# Side-chain substitutions in a minibinder against a Bacteroidota carrier protein

The target was a carrier domain-containing protein from Bacteroidota, and the sequence used here may represent just one domain of it. The binding site was mostly helical, with a few residues contributed by loops.

Target sequence: MEIEIFKAEMAELLEVDSVELTDELSSFECWDSLTILSIIALAGEKYNVTLSAAEINKSHTVGGLKELIKSKMS

Starting design, an 89-residue minibinder: SIVVVMIEELISVMEEILEKLRSGEPIDRRDERRLRRYAVILKFLSGGAPWEIYKKEDGNVAIRAGERYRGIRTVEELIRYLKELLRQQ

On the target, the site took in a helical stretch from Ser33 to Glu45, the helical residue Leu13, and the loop residues Glu15, Cys30 and Asp32. The binder faced this surface with its first two helices. Each variant was made from the best design so far and compared with it. All structures and changes in binding described here were computed, and none was measured in an experiment.

## R33A

Binder Arg33, on helix 2, lay against target Glu15 and was shortened to alanine. The modelled interface improved, and R33A was carried forward.

Ala33 still touched Glu15, while binder Arg37 lost its packing against that glutamate. The contacts did not explain the gain, though a long side chain may have been awkward to accommodate beside this target loop.

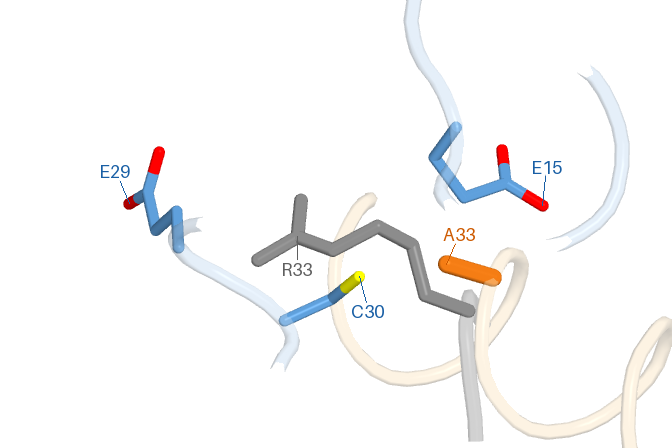
R33A near target Glu15, Glu29 and Cys30, with the old side chain in gray, the new one in orange and target residues in blue. Dashes in these pictures mark polar contacts in a single prediction; the description keeps to bonds found in a majority of the models.

## R37I

Isoleucine replaced binder Arg37 on helix 2. The arginine had hydrogen-bonded to target Thr35 and the backbone of Leu13, while resting against Cys30, Leu34, Thr35 and Ser38. Predicted affinity decreased sharply.

The binder could no longer be placed reliably on the target. An isoleucine side chain has neither arginine's reach nor its hydrogen-bond donors, so it probably could not sustain this network.

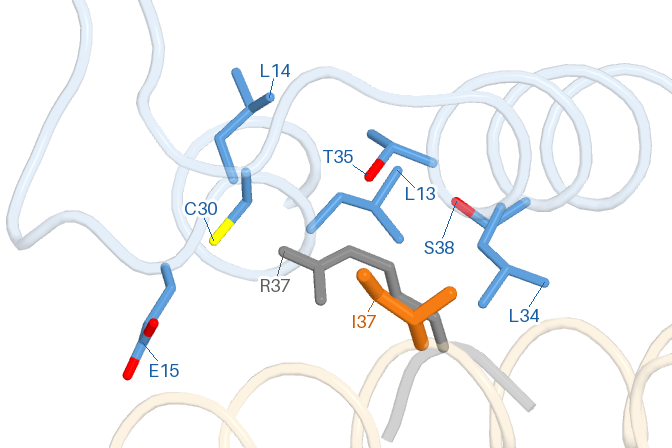
R37I with target Leu13, Glu15, Cys30, Leu34, Thr35 and Ser38.

## F44T

Binder Phe44, near the end of helix 2, covered target Ala41, Gly44 and Glu45. Changing it to threonine was strongly disfavored by the calculation.

No dependable binding arrangement emerged. Alanine and glycine leave a shallow patch on a helix that a flat ring can cover, and small, polar threonine was probably a poor match for it.

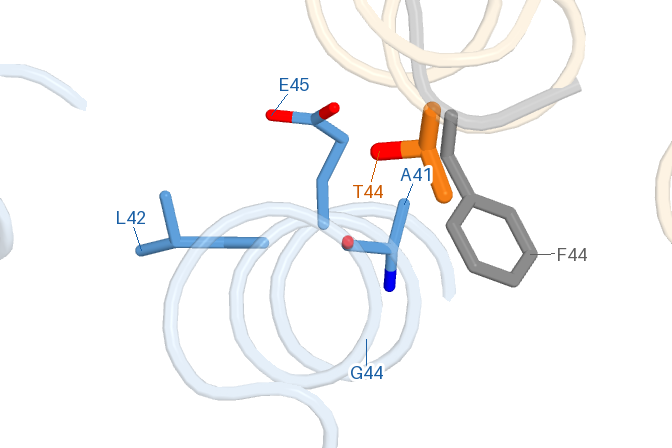
F44T laid onto the earlier design's pose, with target Ala41, Leu42, Gly44 and Glu45.

## F44I

The same binder ring, lying over target Ala41, Gly44 and Glu45, was next exchanged for isoleucine. This was predicted to impair binding severely.

Ile44 touched Ala41, Leu42 and Glu45, and the binder shifted. Its Arg37 gained contact with target Glu15 and a salt bridge to Asp32, and its Met6 traded target Ile40 for Ser38. Binder Val5 and Glu9 both came away from target Leu37. Hydrophobicity alone was apparently not enough to hold the original alignment.

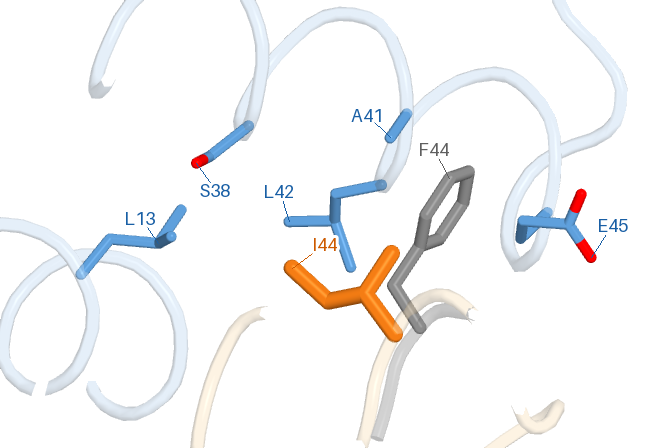
F44I with the old binder laid onto the new pose, showing target Leu13, Ser38, Ala41, Leu42 and Glu45.

## R34M

Binder Arg34, on helix 2, leaned against target Leu34. With methionine in its place, the modelled interface deteriorated greatly.

The binder's position became uncertain. Methionine would normally suit a leucine neighbor, so the original contact did not explain the result. Arginine's positive charge may have mattered against this acidic target.

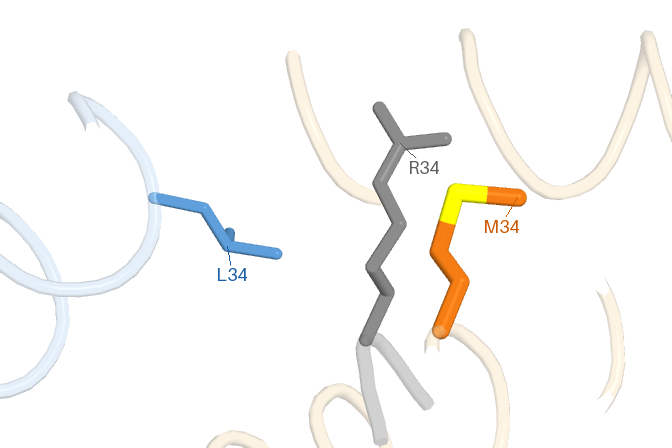
R34M beside target Leu34.

## K43R

Binder Lys43, on helix 2, touched target Glu45 and was changed to arginine, another positively charged residue. The substitution was predicted to diminish binding.

Arg43 had no lasting contact with the target, and binder Val40 lost its contact with target Ser38. Charge alone seemed insufficient here, perhaps because arginine's broad tip fitted less well than lysine's compact one.

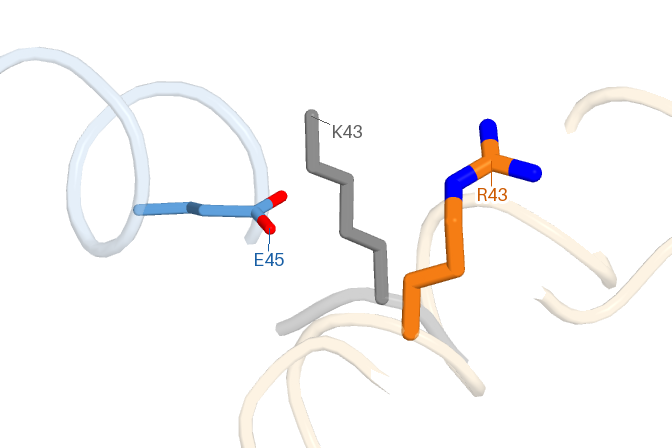
K43R beside target Glu45.

## G47Y

Tyrosine was introduced at binder Gly47, a loop residue that only grazed target Glu45. The calculation disfavored this variant by a wide margin.

It yielded no trustworthy model of the complex. The loop may have needed glycine's backbone freedom, or it may have lacked room for a ring.

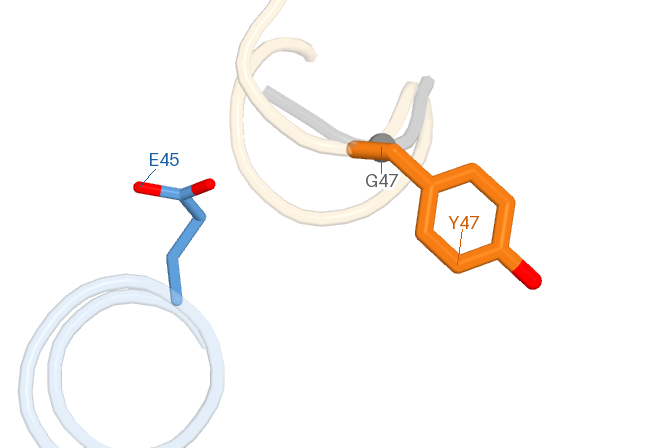
G47Y laid onto the earlier design's pose, with target Glu45.

## E9I

On helix 1, binder Glu9 rested against target Leu37. When it became isoleucine, predicted affinity decreased.

Ile9 kept the Leu37 contact, but binder Val40 parted from target Ser38. In the starting design, Glu9 had also hydrogen-bonded to target Ser33, which suggested that this position suited a side chain able to offer both packing and a polar tip.

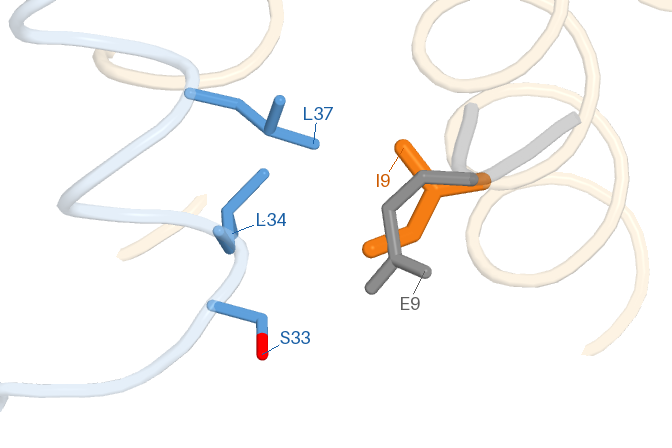
E9I with target Ser33, Leu34 and Leu37.

## F44M

Flexible, hydrophobic methionine took the place of binder Phe44, which had spanned target Ala41, Gly44 and Glu45. The modelled interface deteriorated markedly.

Met44 reached only Ala41. Binder Arg34 gained a salt bridge to target Asp32, while binder Val5 lost contact with target Leu37. As with threonine and isoleucine, the likely shortcoming was the absence of a broad, flat face to lay across the target helix.

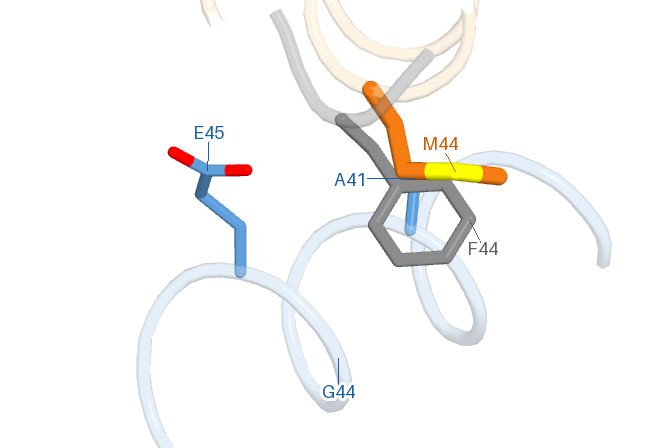
F44M with target Ala41, Gly44 and Glu45.

## A33G

Binder Ala33, introduced earlier on helix 2, sat against target Glu15 and was trimmed to glycine. This was predicted to boost binding substantially, and the variant became the best design so far.

Gly33 only brushed Glu15, and no new contact accounted for the gain. Glycine usually costs a helix some stability, yet the trend from arginine to alanine to glycine suggested that room beside the target loop mattered more here.

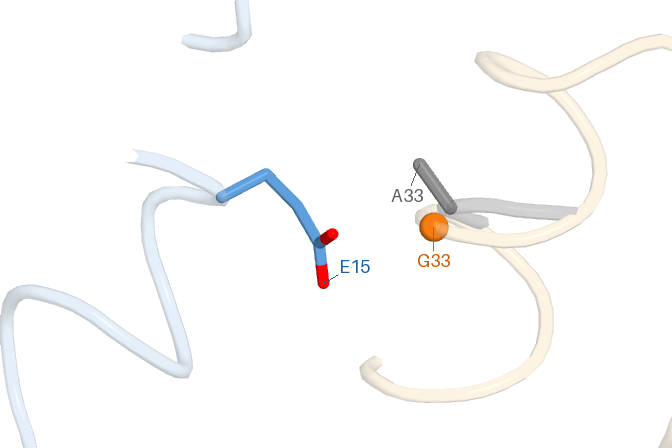
A33G beside target Glu15.

## F44T in the Gly33 design

With Gly33 in place, binder Phe44 still covered target Ala41, Gly44 and Glu45, and threonine was tried there again. A large decrease in predicted affinity followed.

Once more, the calculation could not settle on a placement for the binder. The benefit at position 33 apparently could not make up for losing the ring.

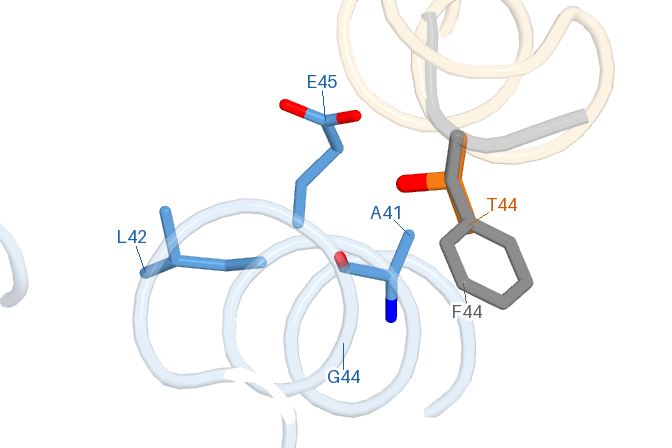
F44T in the Gly33 design, laid onto the earlier design's pose, with target Ala41, Leu42, Gly44 and Glu45.

## K43N

Binder Lys43, lying against target Glu45, was replaced with asparagine. The calculation disfavored the change.

Asn43 made only a glancing contact with Glu45. Asparagine is shorter than lysine and uncharged, so this result and K43R together suggested that the position was sensitive to reach and shape, and possibly to charge as well.

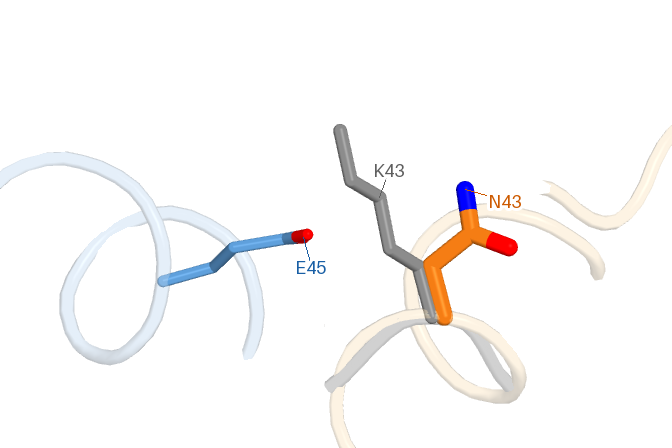
K43N beside target Glu45.

## R37W

Binder Arg37 now nestled against target Leu13, Cys30, Leu34, Thr35 and Ser38, with hydrogen bonds to Thr35 and the Leu13 backbone. Substituting tryptophan was predicted to diminish binding drastically.

The modelled complex was too uncertain to reveal new contacts. Tryptophan can donate a hydrogen bond, but its rigid rings probably could not follow arginine's path to both partners.

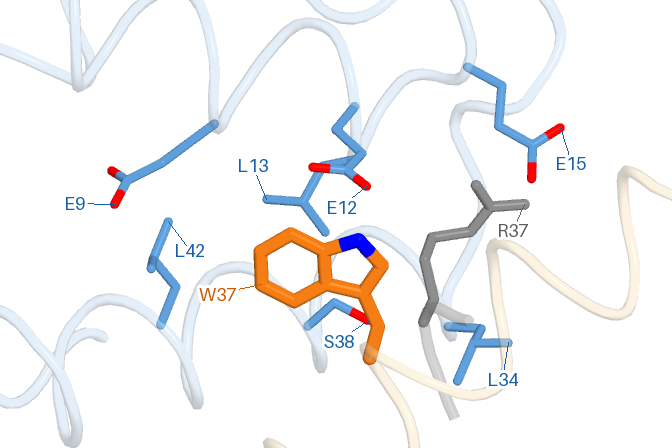
R37W with target residues including Leu13, Glu15, Leu34 and Ser38.

## M6Y

Binder Met6, on helix 1, fitted against a hydrophobic patch formed by target Leu37, Ile40 and Ala41. With tyrosine there, predicted affinity decreased steeply.

No reliable bound arrangement was found. Methionine can bend to follow a surface, whereas a stiff ring with a polar hydroxyl may have been hard to fit between the helices.

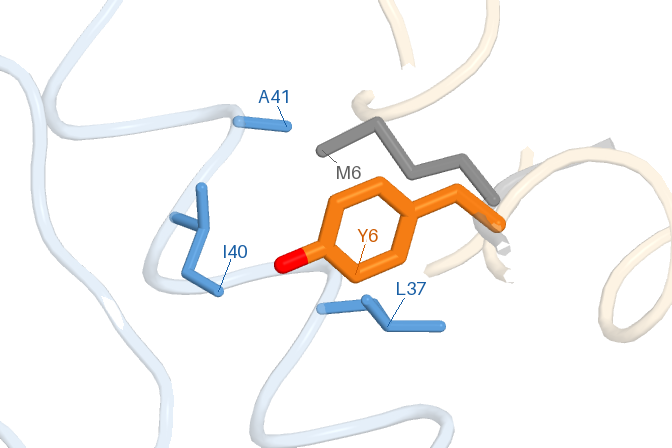
M6Y laid onto the earlier design's pose, with target Leu37, Ile40 and Ala41.

## M6W

Tryptophan was then tried in place of binder Met6, opposite the same target Leu37, Ile40 and Ala41. The modelled interface deteriorated severely.

The binder's placement was again unresolved. Similar outcomes for two large aromatic residues pointed to limited space as a likelier cause than tyrosine's hydroxyl alone.

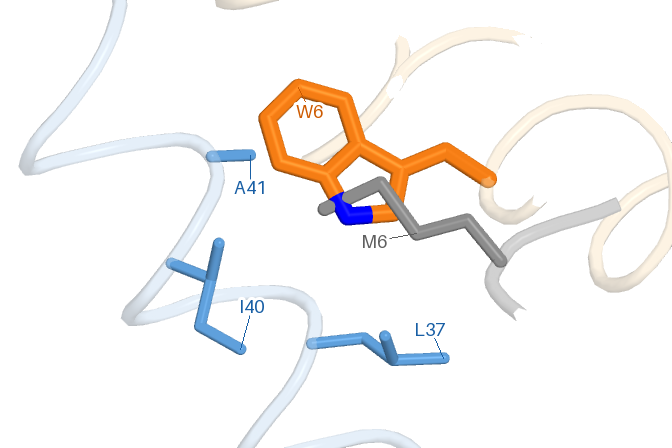
M6W with target Leu37, Ile40 and Ala41.

## L10F

Binder Leu10, on helix 1, made only marginal contact with target Leu34. Its replacement by phenylalanine was predicted to impair binding greatly.

The calculation produced no convincing complex, an effect that so faint a contact did not explain. The larger ring may have crowded Leu34 or disturbed the packing of the binder's own helices.

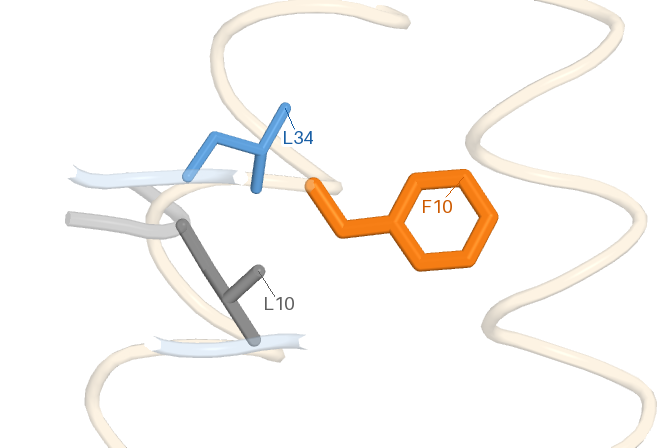
L10F beside target Leu34.

## R37Y

Tyrosine replaced binder Arg37, which had hydrogen-bonded to target Thr35 and the Leu13 backbone and had also touched Cys30, Leu34 and Ser38. The variant was heavily disfavored by the calculation.

As with isoleucine and tryptophan, the binder had no well-defined position. Neither a branched side chain nor an aromatic one seemed able to stand in for arginine's flexible stem and charged, hydrogen-bonding tip.

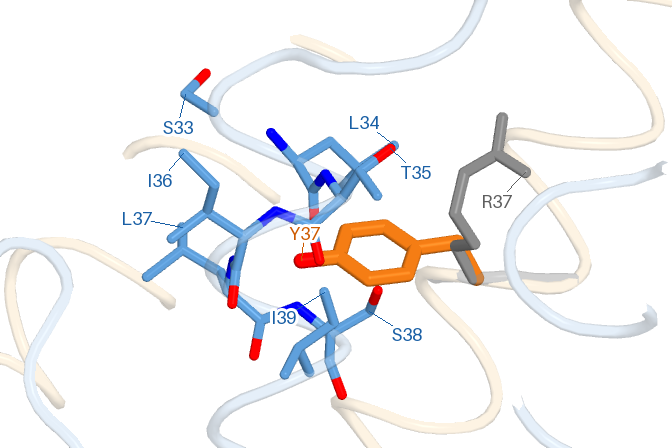
R37Y laid onto the earlier design's pose, with target residues Ser33 through Ile39.

## Y38S

Binder Tyr38, on helix 2, had no consistent contact with the target and was changed to serine. The substitution was predicted to improve binding and was kept.

Ser38 lightly touched target Leu34, and farther along the helix binder Lys43 gained a salt bridge to target Glu45. Removing the bulky ring may have let helix 2 settle more comfortably against the target.

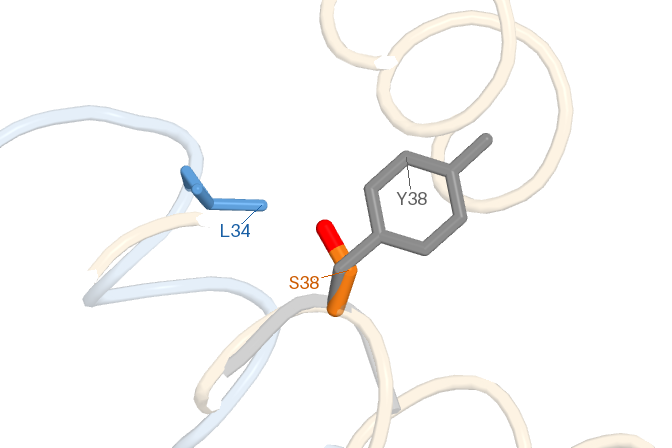
Y38S beside target Leu34.

## The best design: R33G/Y38S

The best design overall differed from the start by R33G/Y38S, with position 33 having passed through alanine on the way. The calculation favored it strongly over the starting design, and its interface was predicted with confidence.

Final sequence: SIVVVMIEELISVMEEILEKLRSGEPIDRRDEGRLRRSAVILKFLSGGAPWEIYKKEDGNVAIRAGERYRGIRTVEELIRYLKELLRQQ

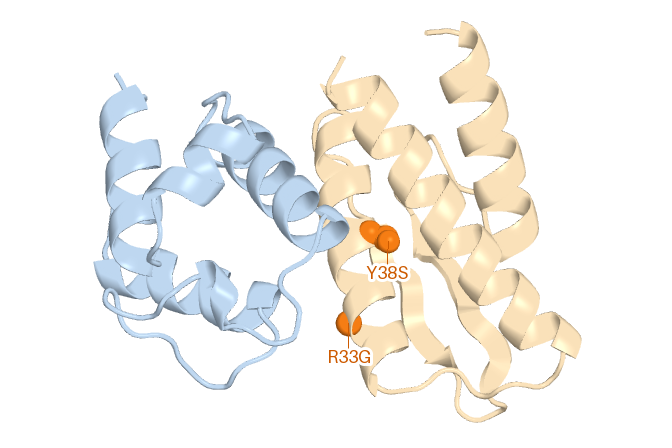
The whole final complex, with the target in pale blue, the binder in pale orange and the R33G/Y38S changes as orange spheres.

## What this target wants from a binder

The predictions favored two anchors on binder helix 2. Arg37 hydrogen-bonded to target Thr35 and the Leu13 backbone, and in the final design it formed a salt bridge with Glu15. Phe44 covered the shallow patch at target Ala41, Gly44 and Glu45. Every replacement tried at either position was strongly disfavored.

Around these anchors, the favored designs met the target helix with nonaromatic hydrophobic side chains. Binder Ile2, Val5, Met6, Val13, Val40 and Ile41 together covered target Leu34, Leu37, Ser38, Ile40, Ala41 and Leu42. Charged residues completed the interface: binder Arg36 paired with target Glu15, binder Lys43 paired with target Glu45, and binder Glu9 hydrogen-bonded to target Ser33. Lysine was preferred to arginine or asparagine at position 43, glutamate to isoleucine at 9, and arginine to methionine at 34.

The predictions argued against placing large rings at binder positions 6, 10 and 47. They favored keeping the anchors intact and reducing bulk near Arg37, with glycine at position 33 and serine at position 38.